# Tuning a minibinder against a transposase domain

A tryptophan sits in a loop of this target, close to a strand whose backbone is open to pairing with another protein. The target is a transposase IS204/IS1001/IS1096/IS1165 helix-turn-helix domain-containing protein from Candidatus Brocadiaceae, or possibly one domain of it.

Target sequence: MSKTFYDSETKRARDLSSGSFRISVEFEYRRVFCKKCNAVKVETLSWLASNIRYTKRYERYIGRLCRELTIKRVVELERLSWYQVRQIEINYMHELVGRLGKITRHLR

Starting design, a 79-residue minibinder: QNHSRYETPLKFIVTRDDPDGGPEPERELTITVKPKNPSVVEAIMDFLPELAPPPANLTRESQRRIRERFEEYVRRVEQ

Predicted structure:
Amino acid sequence: MSKTFYDSETKRARDLSSGSFRISVEFEYRRVFCKKCNAVKVETLSWLASNIRYTKRYERYIGRLCRELTIKRVVELERLSWYQVRQIEINYMHELVGRLGKITRHLR
Amino acid sequence: QNHSRYETPLKFIVTRDDPDGGPEPERELTITVKPKNPSVVEAIMDFLPELAPPPANLTRESQRRIRERFEEYVRRVEQ
């Protein structure tokens, strides 16, 4: 299987905080040309959410907060925009509904 | 598709979450690692929240101590 480097950009994803300190991960977001697929593909990172502004664990944390707090309160606590929190909440709820649907489908 | 990468340097940026902020050199600590495999990345990320910095600012001394603890941890995980 032959792949060649296509390009990269430096990106930053927000991760879980440590007390009063915010933690971010800066990484290279790379694309490669896959000769087998005859297409440009993005190299995946197991810890990165589909919205590359966040790590998977940070999105899950925000989703859990949204189950107990209003979006406005999460915005204040985490210093995110309302739109950012809403999008994380929507993604989190879609994932939960998907898992519940799979469980219900197998209850026979 | 399953195009994964784990040998590229990662830079962890630790910033004081204070709207008033302190001096620029004491607001941000940067730690760069070159993880050998995906399990090392997850181990590092699990350790970072446990690097509870002092309640005070990120002073030069506290930054040095945090960096030393982090580098020691990485060496142990990668053995």

The binder's first strand pairs with the target from Ser20 to Glu26, while its first helix rests against that tryptophan, Trp47. All structures and binding outcomes here are computed, with none measured in an experiment. Each step mutates the incumbent, the best binder so far.

Step 1. Arginine 5 goes to tyrosine in the opening loop, and phenylalanine 12 to asparagine in the strand. Predicted binding is much weaker. Arg5 had a salt bridge with target Glu43, and Phe12 lay against target Val25. The variant cannot be placed reliably, so its contacts are unknown, though losing either interaction could matter.

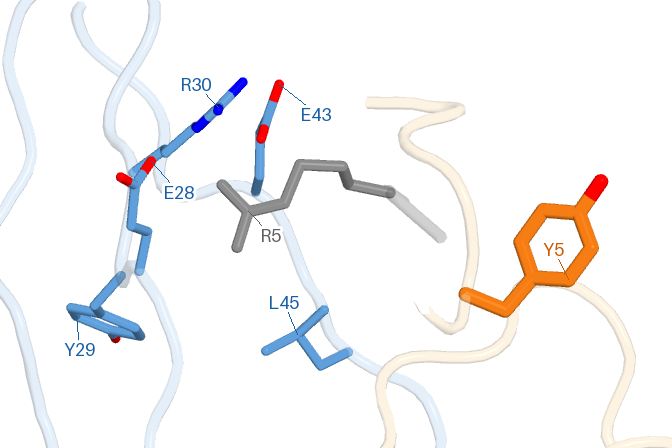
Arginine 5 (gray) to tyrosine (orange), overlaid on the earlier pose, with target residues including Arg30 and Glu43 in blue. Throughout, dashed lines are the polar contacts of just the one model drawn; the description keeps to bonds found in a majority of the models.

Step 2. Changing arginine 16 to glutamine, at the strand's end, increases predicted affinity and gives a new incumbent. Both side chains lean on target Phe21, and the binder's Asp17 loses its backbone hydrogen bond to target Ser20. The contacts do not explain the gain.

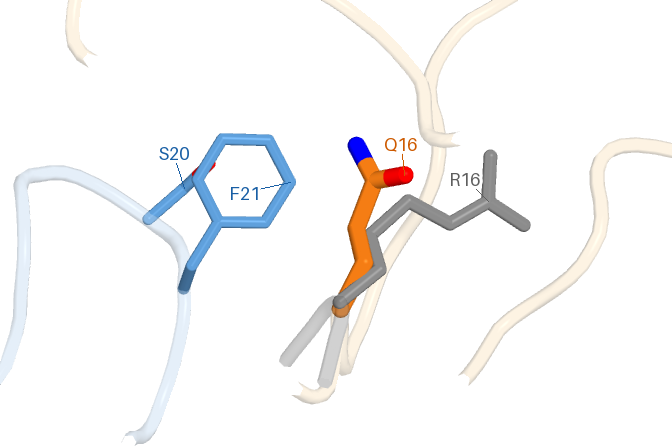
Arginine 16 to glutamine, beside target Ser20 and Phe21.

Step 3. Arginine 5 to isoleucine, with valine 41 to serine in the helix, is predicted to be harmful. Arg5 only grazes target Arg30 in the incumbent, whereas Ile5 settles against target Arg30, Glu43 and Leu45. However, small, polar Ser41 hardly reaches target Trp47, which valine covered, and the binder's Leu48 leaves target Ile23. The lost hydrophobic contact may outweigh the loop's gains.

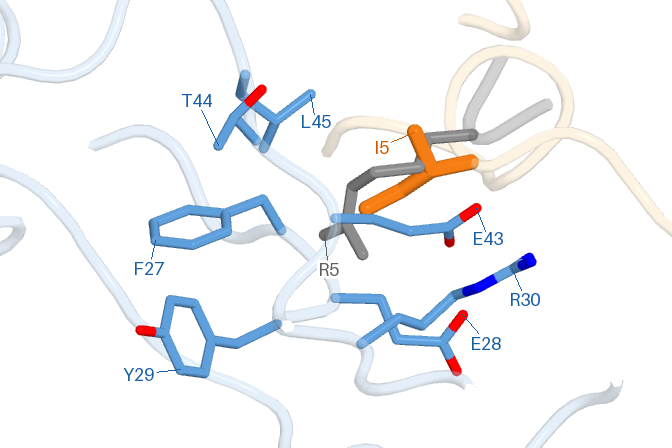
Arginine 5 to isoleucine, with target Arg30, Glu43, Leu45 and their neighbors.

Step 4. The mutation is leucine 58 to lysine, in the loop after the helix, and predicted affinity decreases sharply. Leucine rested on target Phe21, while lysine finds no lasting partner. Hydrogen bonds to target Ser18 and Ser46 also disappear, despite new packing elsewhere. The aromatic ring probably suits a nonpolar neighbor here better than a charged one.

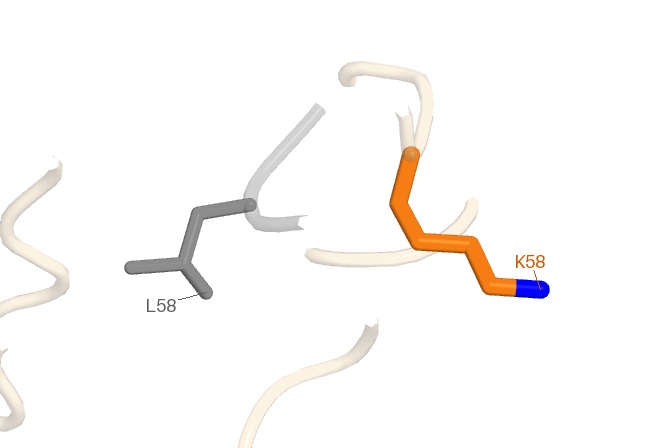
Leucine 58 to lysine, with the old binder overlaid on the new pose and no target residue near enough to draw.

Step 5. With proline 38 changed to glutamate in the helix and proline 55 to histidine in the following loop, predicted binding is stronger. Both mutations carry forward. Glu38 hydrogen-bonds to target Ser46, taking over from the binder's Glu42 where proline offered no stable contact. His55 gives up a faint touch on target Phe21, while the binder's Ile66 reaches that ring and Gln16 bonds to target Ser20. Either mutation could be responsible.

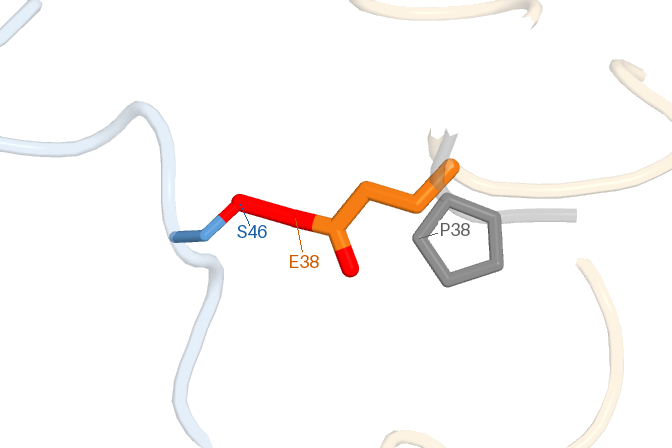
Proline 38 to glutamate, next to target Ser46.

Step 6. Serine 4 to leucine and threonine 8 to glutamine, both in the opening loop, are together predicted to be harmless, with no real gain. The incumbent stays. Leu4 picks up target Lys3, and Gln8 keeps threonine's contact with target Glu28 while bonding to its backbone and touching target Leu45. Extra contacts need not raise predicted affinity.

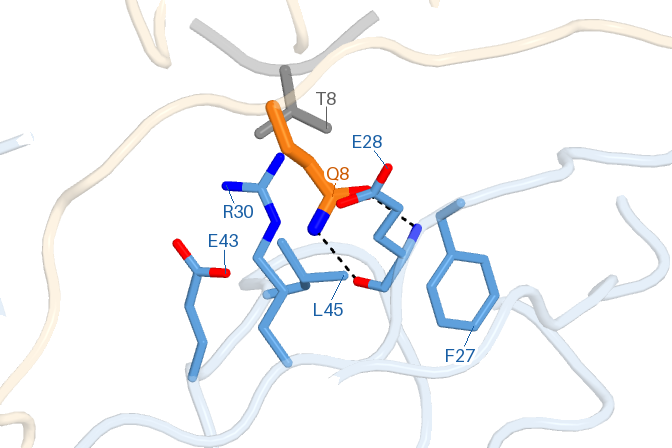
Threonine 8 to glutamine, among target residues including Glu28 and Leu45.

Step 7. Serine 4 to leucine alone leaves predicted binding about the same and is not kept. Neither residue holds on to the target here. Read alongside step 6, this suggests that Gln8 also makes little difference in this design.

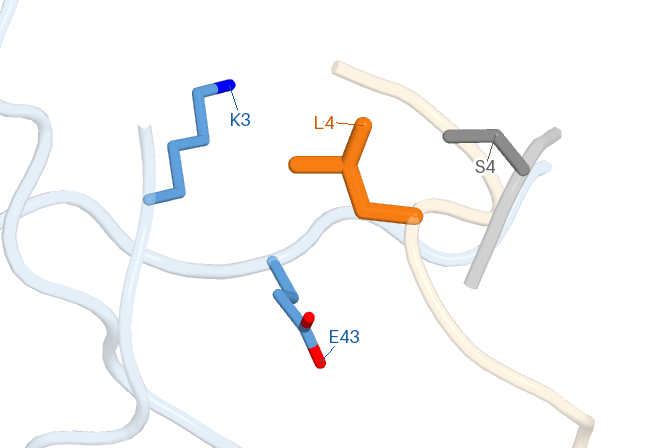
Serine 4 to leucine, with target Lys3 and Glu43.

Step 8. Threonine 15 goes to glutamate in the strand, and methionine 45 to arginine in the helix. Predicted affinity decreases greatly. Glu15 keeps the backbone bond to target Arg22 and adds a salt bridge to it, while Arg45 pairs with target Asp15. But methionine's packing on target Trp47 is gone, and the new positive charge sits near target Arg57. Those costs plausibly exceed the value of the salt bridges.

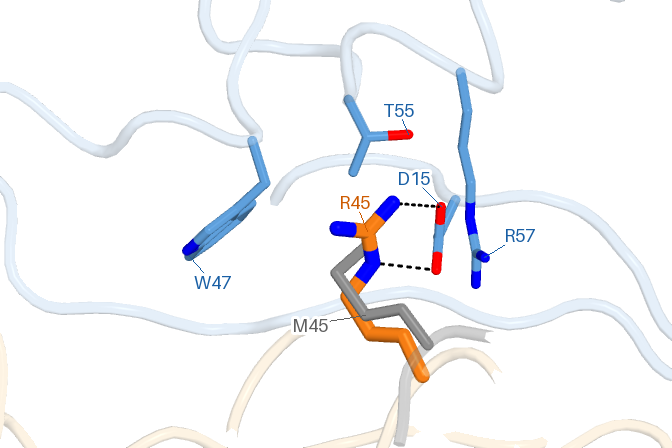
Methionine 45 to arginine, amid target Asp15, Trp47, Thr55 and Arg57.

Step 9. In the helix, glutamate 38 returns to proline and leucine 48 goes to valine. Predicted binding is weaker. The hydrogen bond to target Ser46 vanishes, and although the shorter Val48 still meets target Ile23, other helix contacts with target Arg57 and Ser18 are lost. This fits a preference against proline at 38, but valine may contribute too.

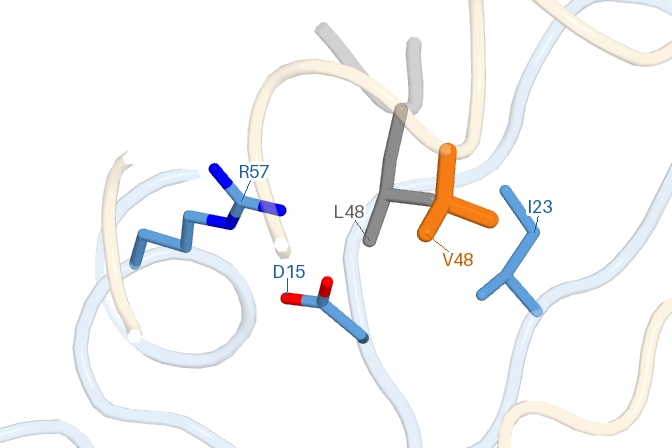
Leucine 48 to valine, near target Asp15, Ile23 and Arg57.

Step 10. Isoleucine 13 to alanine in the strand, plus aspartate 46 to glutamine in the helix, is predicted to be harmful. Alanine preserves the backbone pairing with target Ser24 but cannot reach target Arg12 and Glu26 as isoleucine did. The binder's Lys11 also loses its salt bridge to target Glu26, and Met45 leaves target Trp47. Position 46 only brushes target Arg57 either way, making the trimmed strand residue the likelier cause.

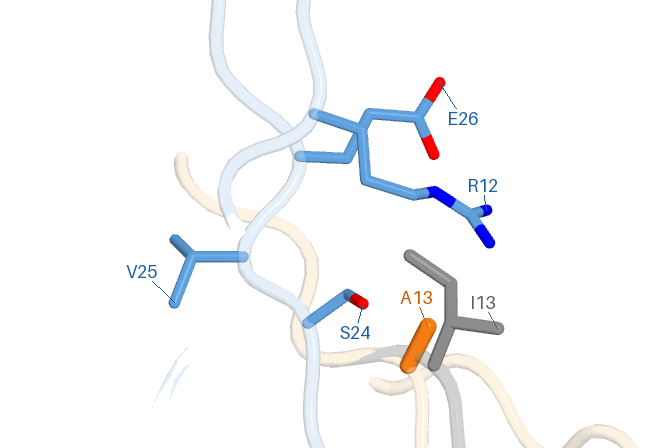
Isoleucine 13 to alanine, facing target Arg12, Ser24, Val25 and Glu26.

Step 11. The helix takes aspartate 46 to proline and leucine 51 to tyrosine, and predicted binding is far weaker. Position 46 remains at the fringe of target Arg57, while Tyr51 loses leucine's backbone hydrogen bond to target Ser18. Proline lacks the amide hydrogen a helix relies on, so it may also distort the binder.

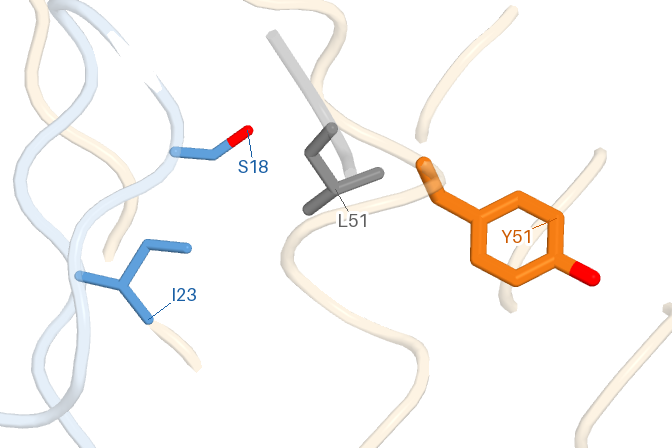
Leucine 51 to tyrosine, with target Ser18 and Ile23.

Step 12. Arginine 5 to lysine and alanine 52 to methionine, just past the helix, are jointly predicted to be helpful and enter the incumbent. Lys5 gives up arginine's salt bridge to target Glu43. Where Ala52 made a backbone bond to target Ser18, Met52 lies against both Ser18 and Phe21. The binder's Val14 also gains target Ile23, and Asp17 pairs with target Ser20 again. Nonpolar cover for Phe21 is an appealing explanation, though methionine is never tested alone.

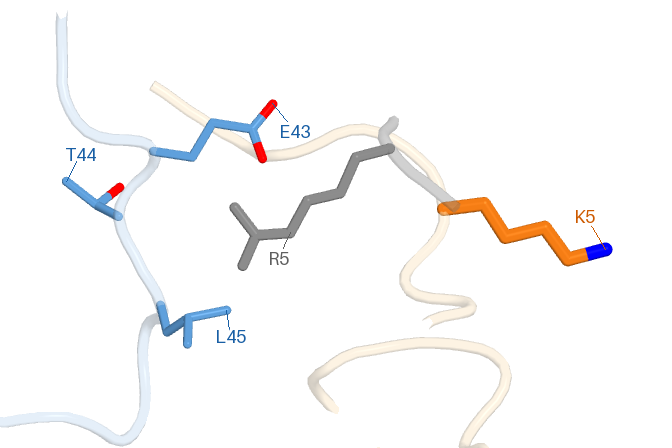
Arginine 5 to lysine, near target Glu43, Thr44 and Leu45.

Step 13. Within the strand, lysine 11 goes to glutamate and valine 14 to threonine. Predicted affinity decreases steeply, and no trustworthy pose emerges. Lys11 had a salt bridge with target Glu26, and Val14 nestled against target Phe21 and Ile23. Charge repulsion and a hydroxyl in a greasy patch are both plausible causes.

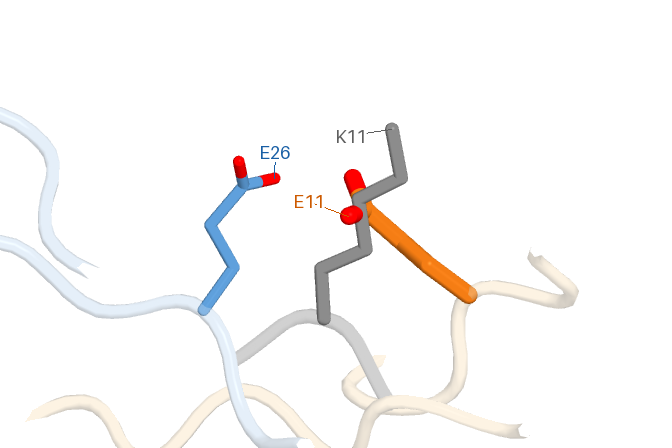
Lysine 11 to glutamate, overlaid on the earlier pose beside target Glu26.

Step 14. Threonine 8 to glutamine is now paired with proline 49 to arginine in the helix. Predicted binding is stronger, and this becomes the incumbent. Gln8 adds packing on target Phe27 and a hydrogen bond to the backbone of target Glu28. Arg49 retains proline's backbone bond to target Ser18, lies along target Leu16 and Ser18, and bonds to the backbone of target Ser17, despite the nearby charge of target Arg57. Gln8's earlier neutrality points toward Arg49, although the surrounding design has since changed.

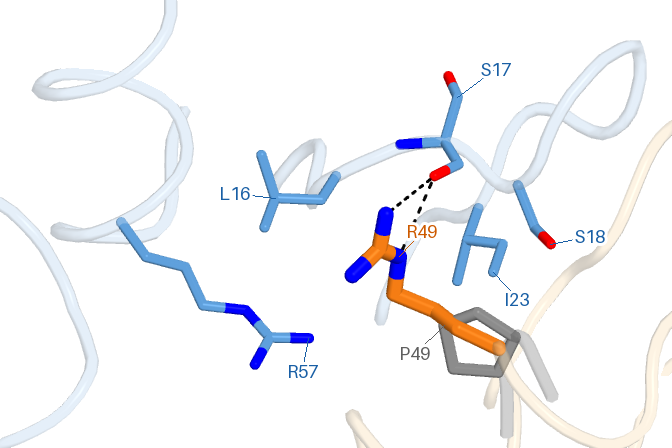
Proline 49 to arginine, with target Leu16, Ser17, Ser18, Ile23 and Arg57.

Step 15. Leucine 10 to methionine and phenylalanine 12 to tyrosine, both in the strand, decrease predicted affinity. Met10 keeps target Val25 and Trp47 but loses Phe27, while Tyr12 meets target Val25 as phenylalanine did. Despite contacts gained elsewhere, this nonpolar surface may prefer leucine's branched shape or a ring without a hydroxyl.

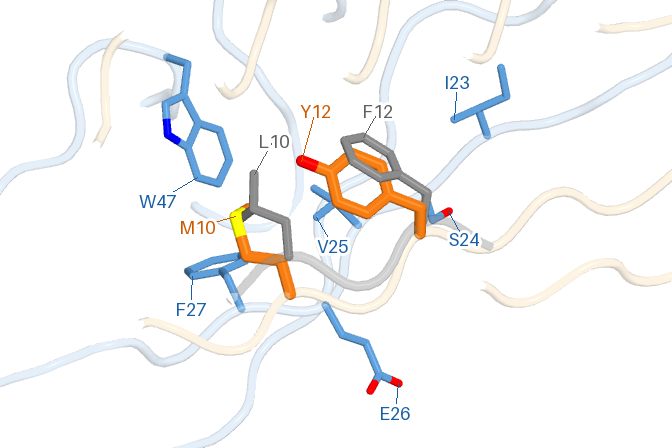
Leucine 10 to methionine and phenylalanine 12 to tyrosine, with target residues including Val25, Phe27 and Trp47.

Step 16. Aspartate 17 goes to glutamate just past the strand, and glutamate 38 to leucine in the helix. Predicted affinity is essentially unchanged, so the incumbent stands. Glu17 preserves the salt bridges to target Arg22 and Arg79. Leu38 still touches target Leu45 but drops the hydrogen bonds to target Ser46, which suggests they are dispensable.

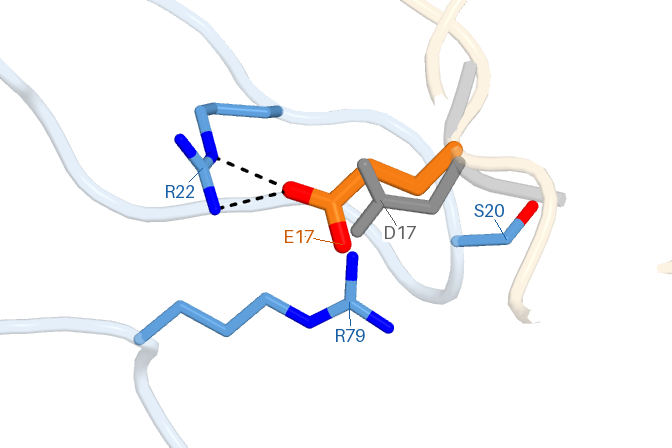
Aspartate 17 to glutamate, beside target Ser20, Arg22 and Arg79.

The best design overall comes from step 14, with far stronger predicted binding than the start. It carries arginine 5 to lysine, threonine 8 to glutamine, arginine 16 to glutamine, proline 38 to glutamate, proline 49 to arginine, alanine 52 to methionine and proline 55 to histidine.

Final sequence: QNHSKYEQPLKFIVTQDDPDGGPEPERELTITVKPKNESVVEAIMDFLRELMPPHANLTRESQRRIRERFEEYVRRVEQ

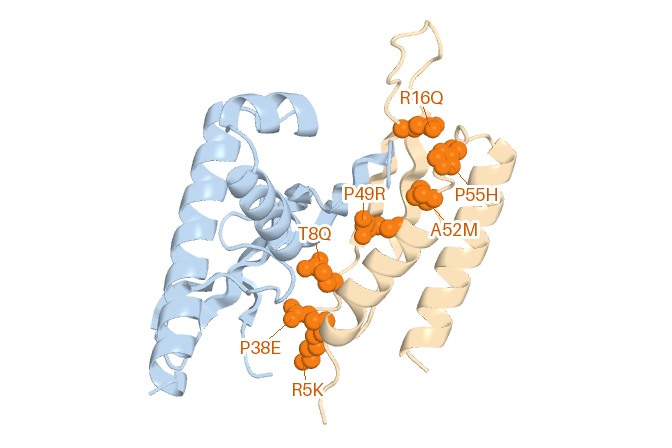
The final complex, with the target pale blue, the binder pale orange and side chains that differ from the start as orange spheres.

For this target, the predictions favor a binder strand that pairs with the backbone from Ser20 to Glu26 and carries hydrophobic side chains. The binder's Leu10, Phe12 and Val14 cover the target's Phe21, Ile23, Val25, Phe27 and Trp47, with Ile13 on the strand's other face. They also favor nonpolar binder residues at 41 and 45 against Trp47, and at 52 and 58 around Phe21. Of these, only Leu58 is tested alone.

Around that core, the favored designs have a positive residue at 11 for target Glu26, an acid of either length at 17 for target Arg22 and Arg79, and arginine at 49 along the target's Leu16 to Ser18 loop. Position 38 appears to accept glutamate or leucine. The predictions argue against putting polar or charged groups in place of the hydrophobic anchors, even for a new salt bridge, and more tentatively against shrinking Ile13 or Leu48 or placing proline in the binding helix.